# Designing a nanobody against a Nostoc RidA family protein

Target, a RidA family protein from an unclassified Nostoc: MSYREVIIPKGMEILFEKFHYCPGIKVGNTLYISGQVGRDENLQVVKGIEAQFVQAFENVNLVLEAGGATFDNVVEMMTYHVTGAGLGELQTEAIASSQSPNIIPFLPIFMQVKDRYFTNNFPTWTGLGVVGLSTPGLIVEIKCMAIVDS

Starting nanobody, numbered sequentially along the chain: QVQLVETGGGLVQAGGSLRLSCAASGRTSILLLMAWFRQAPGTEREFVALISWGGTAYYADSVKGRFVISRDNDKNMAYLQMNSLKSEDTAIYYCGAAVKRDSRIRRRVEGYDYWGQGTQVTVSS

The predicted pose of the binder on its target:
């Protein structure tokens, strides 16, 4: 018997079948969740800064729910924020909003969105700037780990 | 401030179908949840269905398989397609919206920040 359970939300089968990674893996009460980005159900990058952050969190939710968890069960969150030239057309807007180089772009908007998902139990959090993500136009990737209540 | 307006209520025979619409206006932030609740005379407002901004839908057991909730984020609309209607579905249907996503209360009235005026659905035998 395998010690782990593969977690595949409806609509994420292609990740397992074609790209050969698991949207989630559950080991005992621990749910490991692959990093989620702001792509919609048609795998298109969502336009708009707030909207892309929301979509990334909604994709985390799909894996959480398939694993029997909610955002209240998330104990660790890592976020990867595209910076500099990786932002493409958004770079000018990011500079204007930050007032400083090397600040994570659009962080105030991200913080407001995050607070709408974590309303009771707050996870540990590491946020990093990165040169890019898997597809042009992505601005954030969110990696969570959850502990599922019995 | 967000304003919600329901339309599409009316009188329909049992076994029939009806589609409710909810238009949201005036919003400054993305509404993470939109939902339908209903209230029959002498009862409390009860959960029917909700849909997240990302399209994930949840249903009360009493309507699962008969009702379909959807939303159009570009138009700030939510819809409730009600099929195989029963006399027990007779109620005032309210649209609710929330800017936060709290899993503990998403099926409860307290989980929603804005409400519409309601639209009457009457299912005749």
């Amino acid at each position: 018997m395998s010690y782990r359970e593969v977690i595949i939300p409806k609509g994420m089968e292609i990740l397992f079948e074609k790209f050969h990674y698991c949207p989630g893996i559950k080991v005992g009460n621990t749910l490991y969740i692959s990093g989620q980005v702001g792509r919609d159900e048609n795998l298109q990058v969502v336009k708009g800064i707030e909207a892309q952050f929301v979509q990334a969190f909604e994709n985390v939710n799909l894996v959480l729910e398939a694993g029997g968890a909610t955002f209240d069960n998330v104990v660790e969150m890592m976020t990867y924020h595209v910076t500099g030239a990786g932002l493409g057309e958004l770079q000018t807007e990011a500079i204007a909003s930050s007032q400083s180089p090397n600040i994570i772009p659009f962080l105030p908007i991200f913080m407001q969105v995050k607070d709408r998902y974590f309303t009771n139990n707050f996870p540990t959090w590491t946020g990093l700037g990165v040169v890019g993500l898997s597809t042009p136009g992505l601005i954030v990737e969110i990696k969570c780990m959850a502990i599922v209540d019995s | 401030q967000v304003q919600l307006v329901e339309t599409g209520g009316g009188l329909v025979q049992a076994g029939g179908s009806l589609r409710l619409s909810c238009a949201a206006s005036g919003r400054t932030s993305i509404l993470l949840l939109m939902a339908w609740f209903r209230q029959a005379p002498g009862t409390e407002r009860e959960f029917v269905a909700l849909i997240s901004w990302g399209g994930t839908a949840y249903y009360a057991d009493s309507v699962k398989g008969r009702f379909v909730i959807s939303r159009d984020n570009d138009k700030n609309m939510a819809y409730l397609q009600m099929n195989s209607l029963k006399s027990e579905d007779t109620a005032i249907y309210y649209c609710g919206a929330a800017v936060k996503r709290d899993s503990r209360i998403r099926r409860r009235v307290e989980g929603y920040d804005y409400w519409g005026q309601g639209t009457q659905v009457t299912v005749s035998s």

Every structure and effect described here is predicted, and none comes from a binding measurement.

## Variant 1

Q: What happens when the binder takes S52D in CDR2 and R104I in CDR3?

A: The pair is expected to hurt badly. In the parent sequence, S52 hydrogen-bonds to target E58, and R104 forms a salt bridge with target D72. The variant cannot be placed reliably on the target. Putting an acid beside E58 and removing D72's partner are both plausible causes.

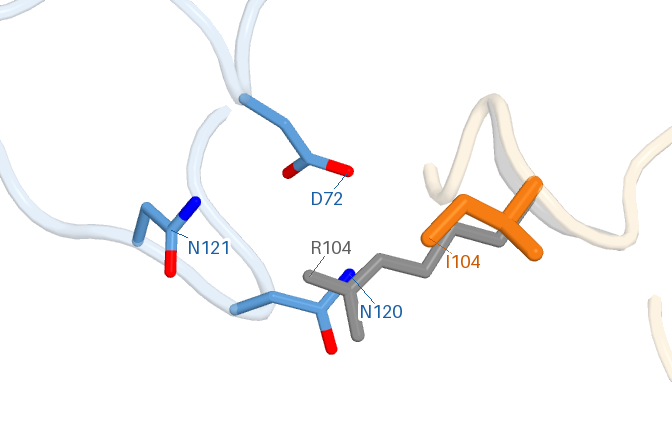
R104I laid onto the parent's pose, with the old side chain gray, the new one orange and target D72, N120 and N121 blue. Throughout, dashed lines are the polar contacts of just the one model drawn; only those that persist from model to model count as bonds in the text.

## Variant 2

Q: How does G54N in CDR2 fare together with R104T?

A: These changes are expected to hurt. Binder N54 gains hydrogen bonds to target E58, but binder S52 loses its own. T104 gives up the salt bridge and only grazes target D72 and N120. The losses may outweigh the new bonds, and the starting design remains the parent sequence.

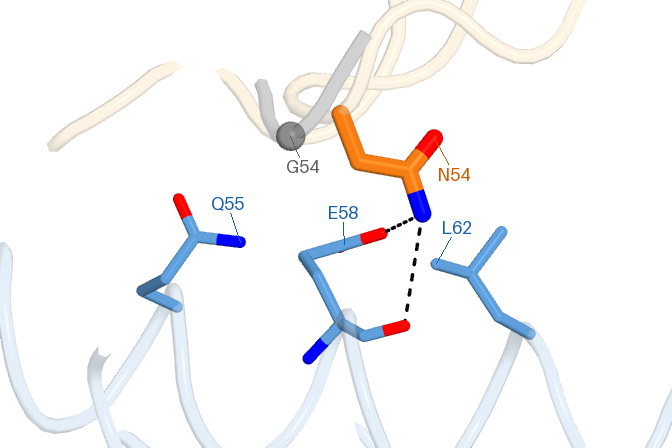
G54N beside target Q55, E58 and L62.

## Variant 3

Q: What do I30T in CDR1 and D102S in CDR3 do?

A: They are expected to hurt severely, and no dependable complex emerges. The parent's I30 rests on target helix residues E50, A51 and V54, while its D102 hydrogen-bonds to target loop residues T119 and N120. Threonine offers less nonpolar surface, and serine may be too short to reach both partners.

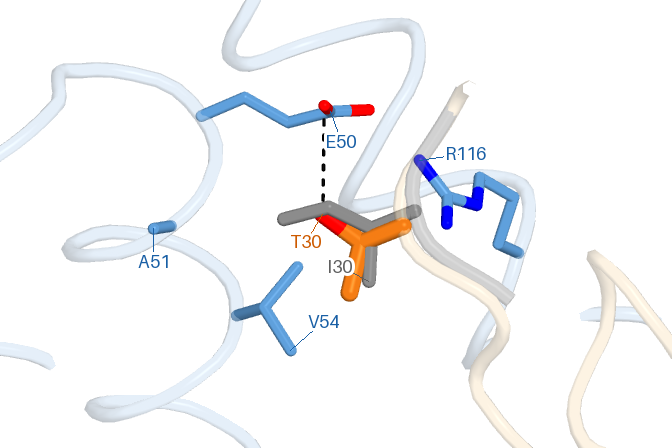
I30T with target E50, A51, V54 and R116.

## Variant 4

Q: What follows from L32I in CDR1 with R106K in CDR3?

A: This combination is expected to help, and it becomes the parent sequence. Binder I32 stays against target R116 and Y117 but leaves V54. K106 drops the arginine's salt bridge to target E65, and binder I30 loses its backbone hydrogen bond to R116. These lost contacts do not explain the gain.

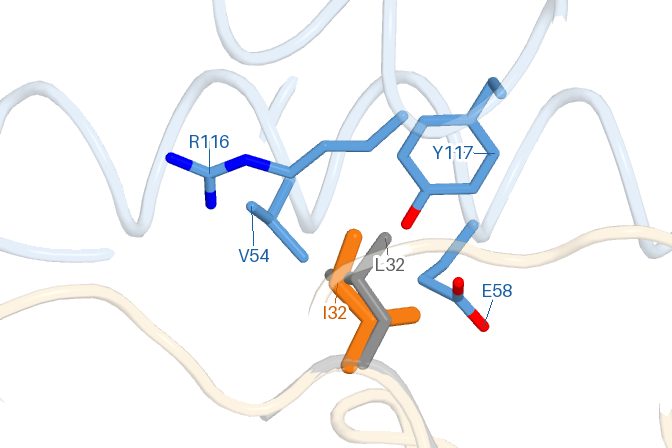
L32I among target V54, E58, R116 and Y117.

## Variant 5

Q: How does the binder respond to S29K in CDR1 plus S52N?

A: The changes are expected to hurt. Binder S29 hardly meets the target, whereas K29 lies against target R116, bringing two positive charges together. N52 keeps a hydrogen bond to target E58. Repulsion is a reasonable suspect, though the larger residue at 52 may also contribute.

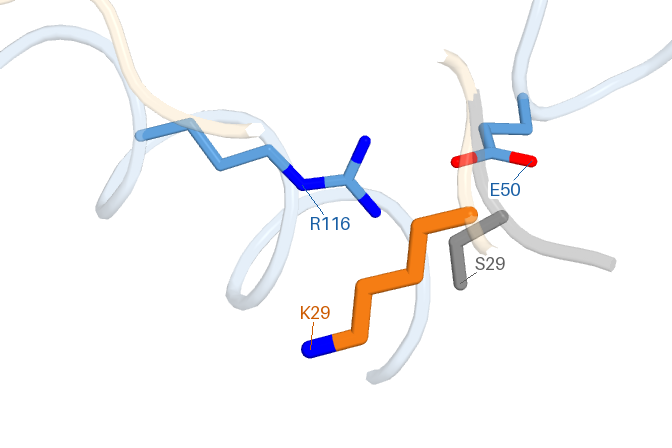
S29K near target E50 and R116.

## Variant 6

Q: What about S29D, paired with R101V in CDR3?

A: This pair is expected to hurt greatly, leaving no trustworthy binding position. In the parent sequence, R101 forms salt bridges with target E58 and E65, leans on Y117 and makes a backbone-to-backbone hydrogen bond with R116. A short, branched valine may fill that space poorly, but its effect cannot be separated from that of S29D.

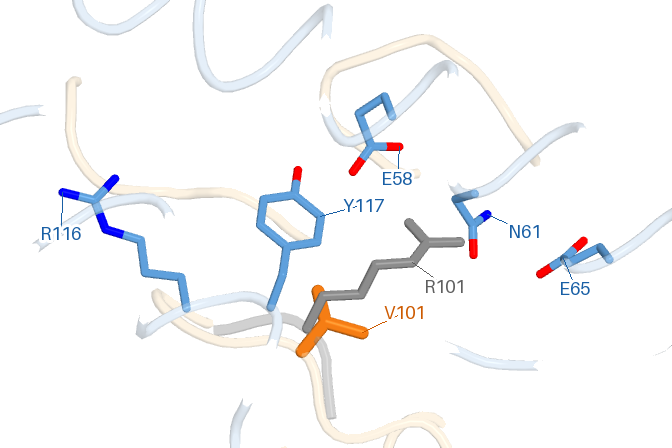
R101V laid onto the parent's pose, with target E58, N61, E65, R116 and Y117.

## Variant 7

Q: What if the same positions take S29P and R101F?

A: Together they are expected to help, and both are carried forward. Binder F101 trades the salt bridges for packing against target N61 and F71, keeping the Y117 contact and the backbone bond to R116. This suggests that an aromatic ring can serve here without a charge.

P29 makes no lasting contact. Elsewhere, the binder's backbone gains a hydrogen bond from G54 to target E58 and loses one from I30 to target E50. Neither change can take sole credit.

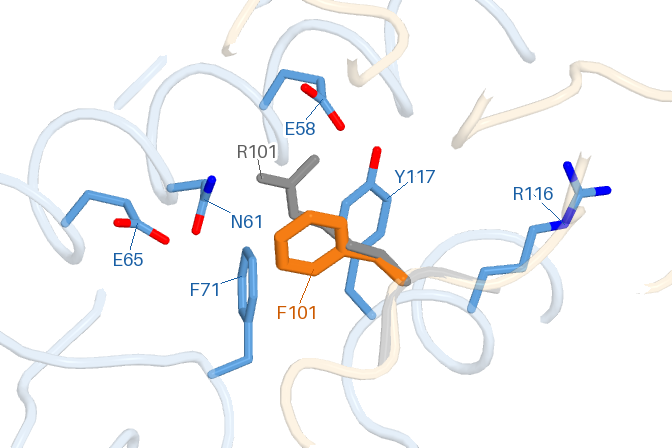
R101F with target E58, N61, E65, F71, R116 and Y117.

## Variant 8

Q: What is the effect of S52G alongside V99E in CDR3?

A: The pairing is expected to hurt. Glycine lacks the hydroxyl of binder S52, and the hydrogen bond to target E58 disappears. Binder position 99 only brushes target R116 before and after, so the new acid earns no compensating salt bridge.

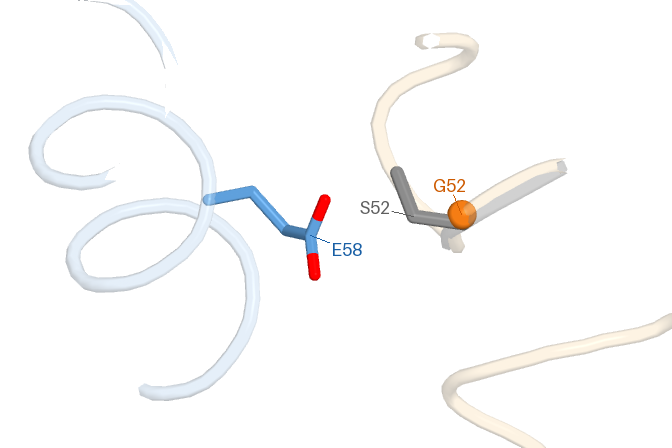
S52G next to target E58.

## Variant 9

Q: How do I32L in CDR1 and W53F in CDR2 turn out?

A: They are expected to help, and both enter the parent sequence. The restored L32 regains contact with target V54, and binder I30 recovers its backbone hydrogen bond to target E50. F53 covers target A51 and V54 as tryptophan does, so the smaller ring seems sufficient. Since variant 4 improves with the opposite change at 32, leucine's own advantage is uncertain.

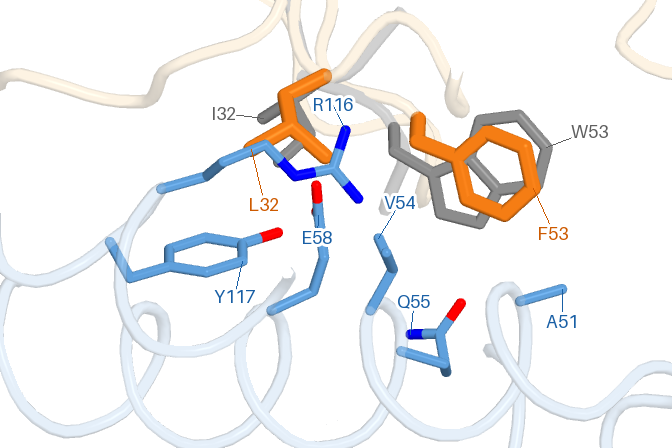
I32L and W53F with target A51, V54, Q55, E58, R116 and Y117.

## Variant 10

Q: What comes of combining I30L with K106P?

A: This is expected to hurt considerably. Binder L30 still touches target E50, A51 and V54 but loses the backbone bond to E50. Position 106 has little contact either way, yet binder D102 loses its hydrogen bonds to target T119 and N120, and binder R104 stops packing against N120. Proline may be reshaping CDR3.

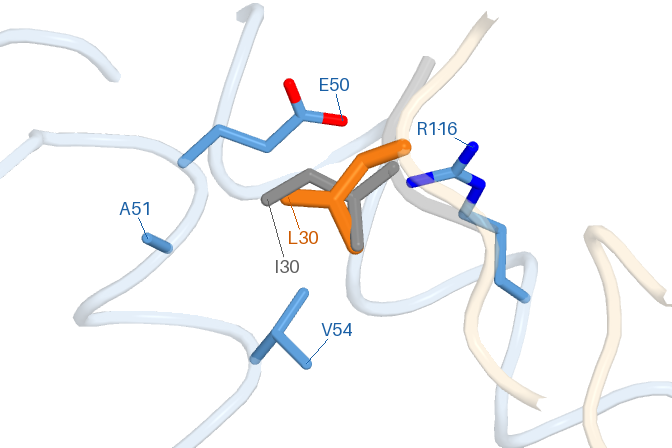
I30L beside target E50, A51, V54 and R116.

## Variant 11

Q: Where do Y58F in CDR2 and S103K in CDR3 lead?

A: They are expected to hurt a great deal. Binder Y58 hydrogen-bonds to target N61 and E65, while F58, lacking the hydroxyl, holds no stable contact. K103 sits against target T70 as serine does, but its neighbour D102 loses its bonds to target T119 and N120. Either set of losses could matter.

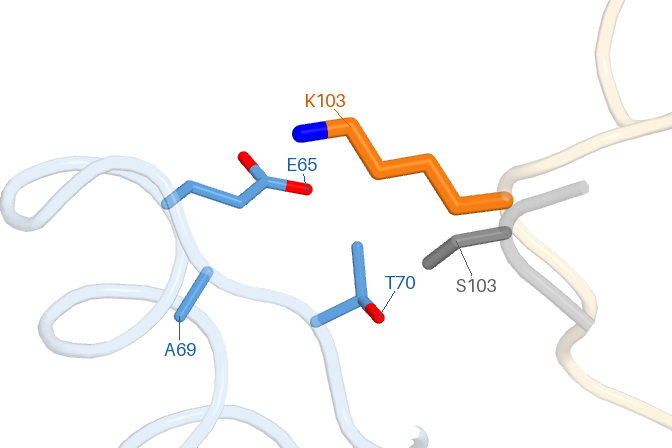
S103K with target E65, A69 and T70.

## Variant 12

Q: What results from G54L in CDR2 and K100Y in CDR3?

A: The two are expected to hurt sharply, and the variant finds no convincing placement. The parent's G54 bonds to target E58 through its backbone, and its K100 lies along target R116 and T119. Leucine may crowd the helix, or tyrosine may fit less readily than flexible lysine.

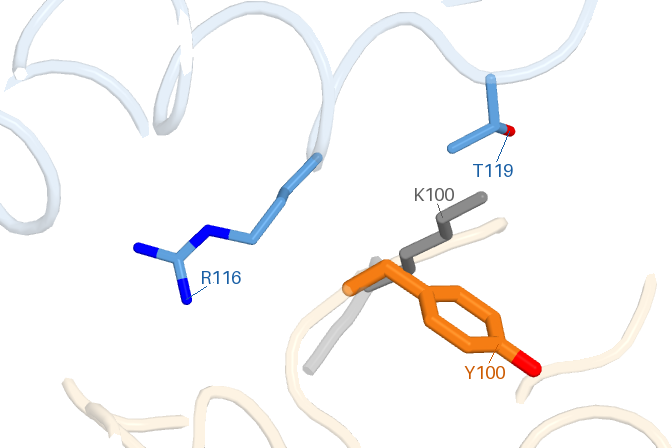
K100Y laid onto the parent's pose, near target R116 and T119.

## Variant 13

Q: How does the design fare with I30N and F101P?

A: These changes are expected to hurt badly, with no reliable complex to inspect. Asparagine would put a polar group against target A51 and V54. Proline removes the aromatic ring that meets target N61, F71 and Y117, and its constrained backbone, which lacks an amide hydrogen, could disrupt the bond to R116.

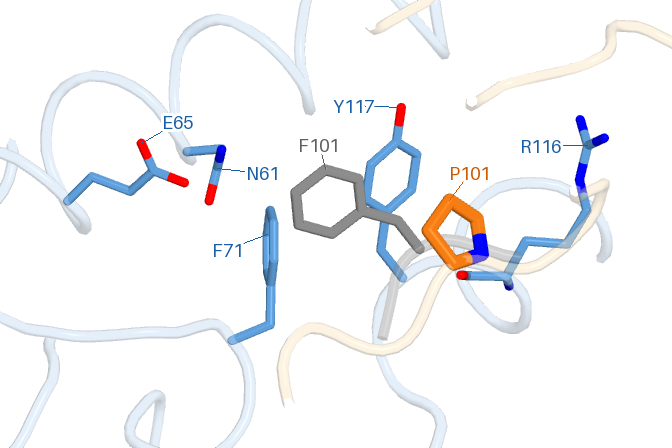
F101P laid onto the parent's pose, with target N61, E65, F71, R116 and Y117.

## Variant 14

Q: What happens when S52N is paired with S103L?

A: This variant's changes are expected to hurt severely, and its position on the target is unresolved. The parent's serines meet target E58 and T70 respectively. Because N52 keeps the E58 bond in variant 5, the bulk of L103 is a suspect, although the two variants have different parents.

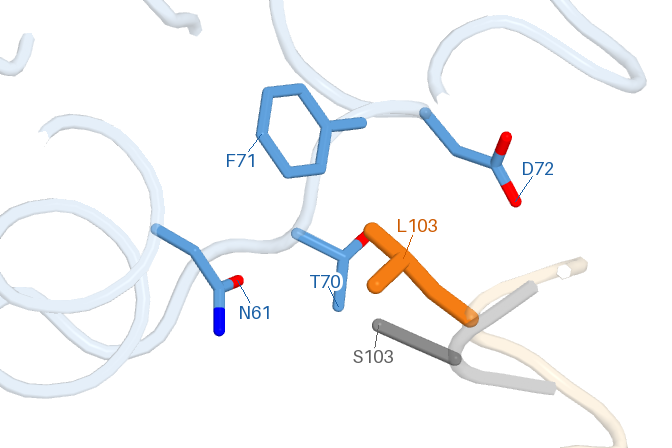
S103L laid onto the parent's pose, with target N61, T70, F71 and D72.

## Variant 15

Q: What do the adjacent CDR2 changes G54W and G55K do?

A: They are expected to hurt greatly, and no credible binding arrangement is found. Binder G54 has the backbone bond to target E58, while G55 makes no consistent contact. Glycines permit tight turns, so two large side chains may distort the loop or collide with the target helix.

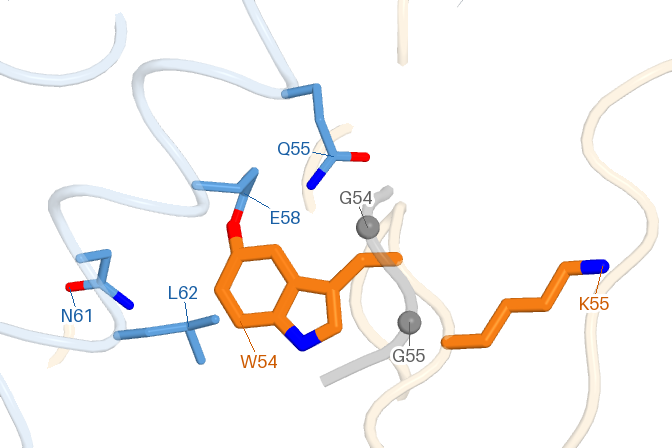
G54W and G55K beside target Q55, E58, N61 and L62.

## Variant 16

Q: What is the result of L32E together with D102S?

A: The pair is expected to hurt heavily, and the complex cannot be modelled with confidence. Binder L32 nestles against target V54, R116 and Y117, where partly burying an acid could be costly despite the nearby arginine. D102S may also forfeit the hydrogen bonds to target T119 and N120.

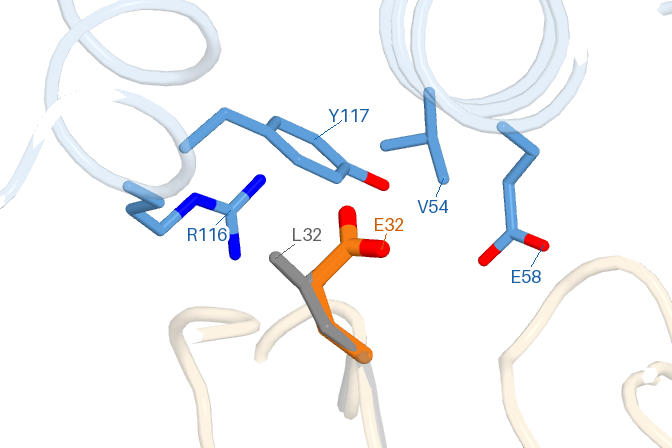
L32E laid onto the parent's pose, with target V54, E58, R116 and Y117.

## What this target wants from a binder

Variant 9 is the best design overall and is predicted to be far better than the start. It carries S29P, W53F, R101F and R106K, with position 32 back to leucine.

Final sequence: QVQLVETGGGLVQAGGSLRLSCAASGRTPILLLMAWFRQAPGTEREFVALISFGGTAYYADSVKGRFVISRDNDKNMAYLQMNSLKSEDTAIYYCGAAVKFDSRIKRRVEGYDYWGQGTQVTVSS

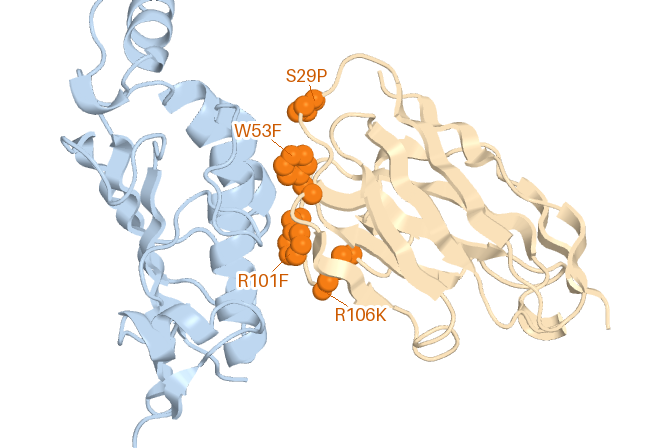
The whole final complex, with the target pale blue, the binder pale orange and side chains that differ from the start as orange spheres.

The predictions favor nonpolar side chains against the target's helices: binder I30, L32 and F53 around target V54, and aromatic F101 against target N61, F71 and Y117. They also favor the hydrogen bonds from binder S52 and the G54 backbone to target E58, and from binder Y58 to target N61 and E65.

At the target's loops, the favored binder keeps a flexible K100 beside T119, a small S103 beside T70 and a positive R104 paired with D72. It also keeps D102, which hydrogen-bonds to target T119 and N120 despite the like charge of D72. Salt bridges from binder positions 101 and 106 appear dispensable.

The predictions disfavor variants with polar residues at binder positions 30 or 32, larger residues at 54 or 103, valine or proline at 101, proline at 106, or replacements for S52, Y58, D102 or R104. Because the changes all come in pairs, each single-position preference remains an inference.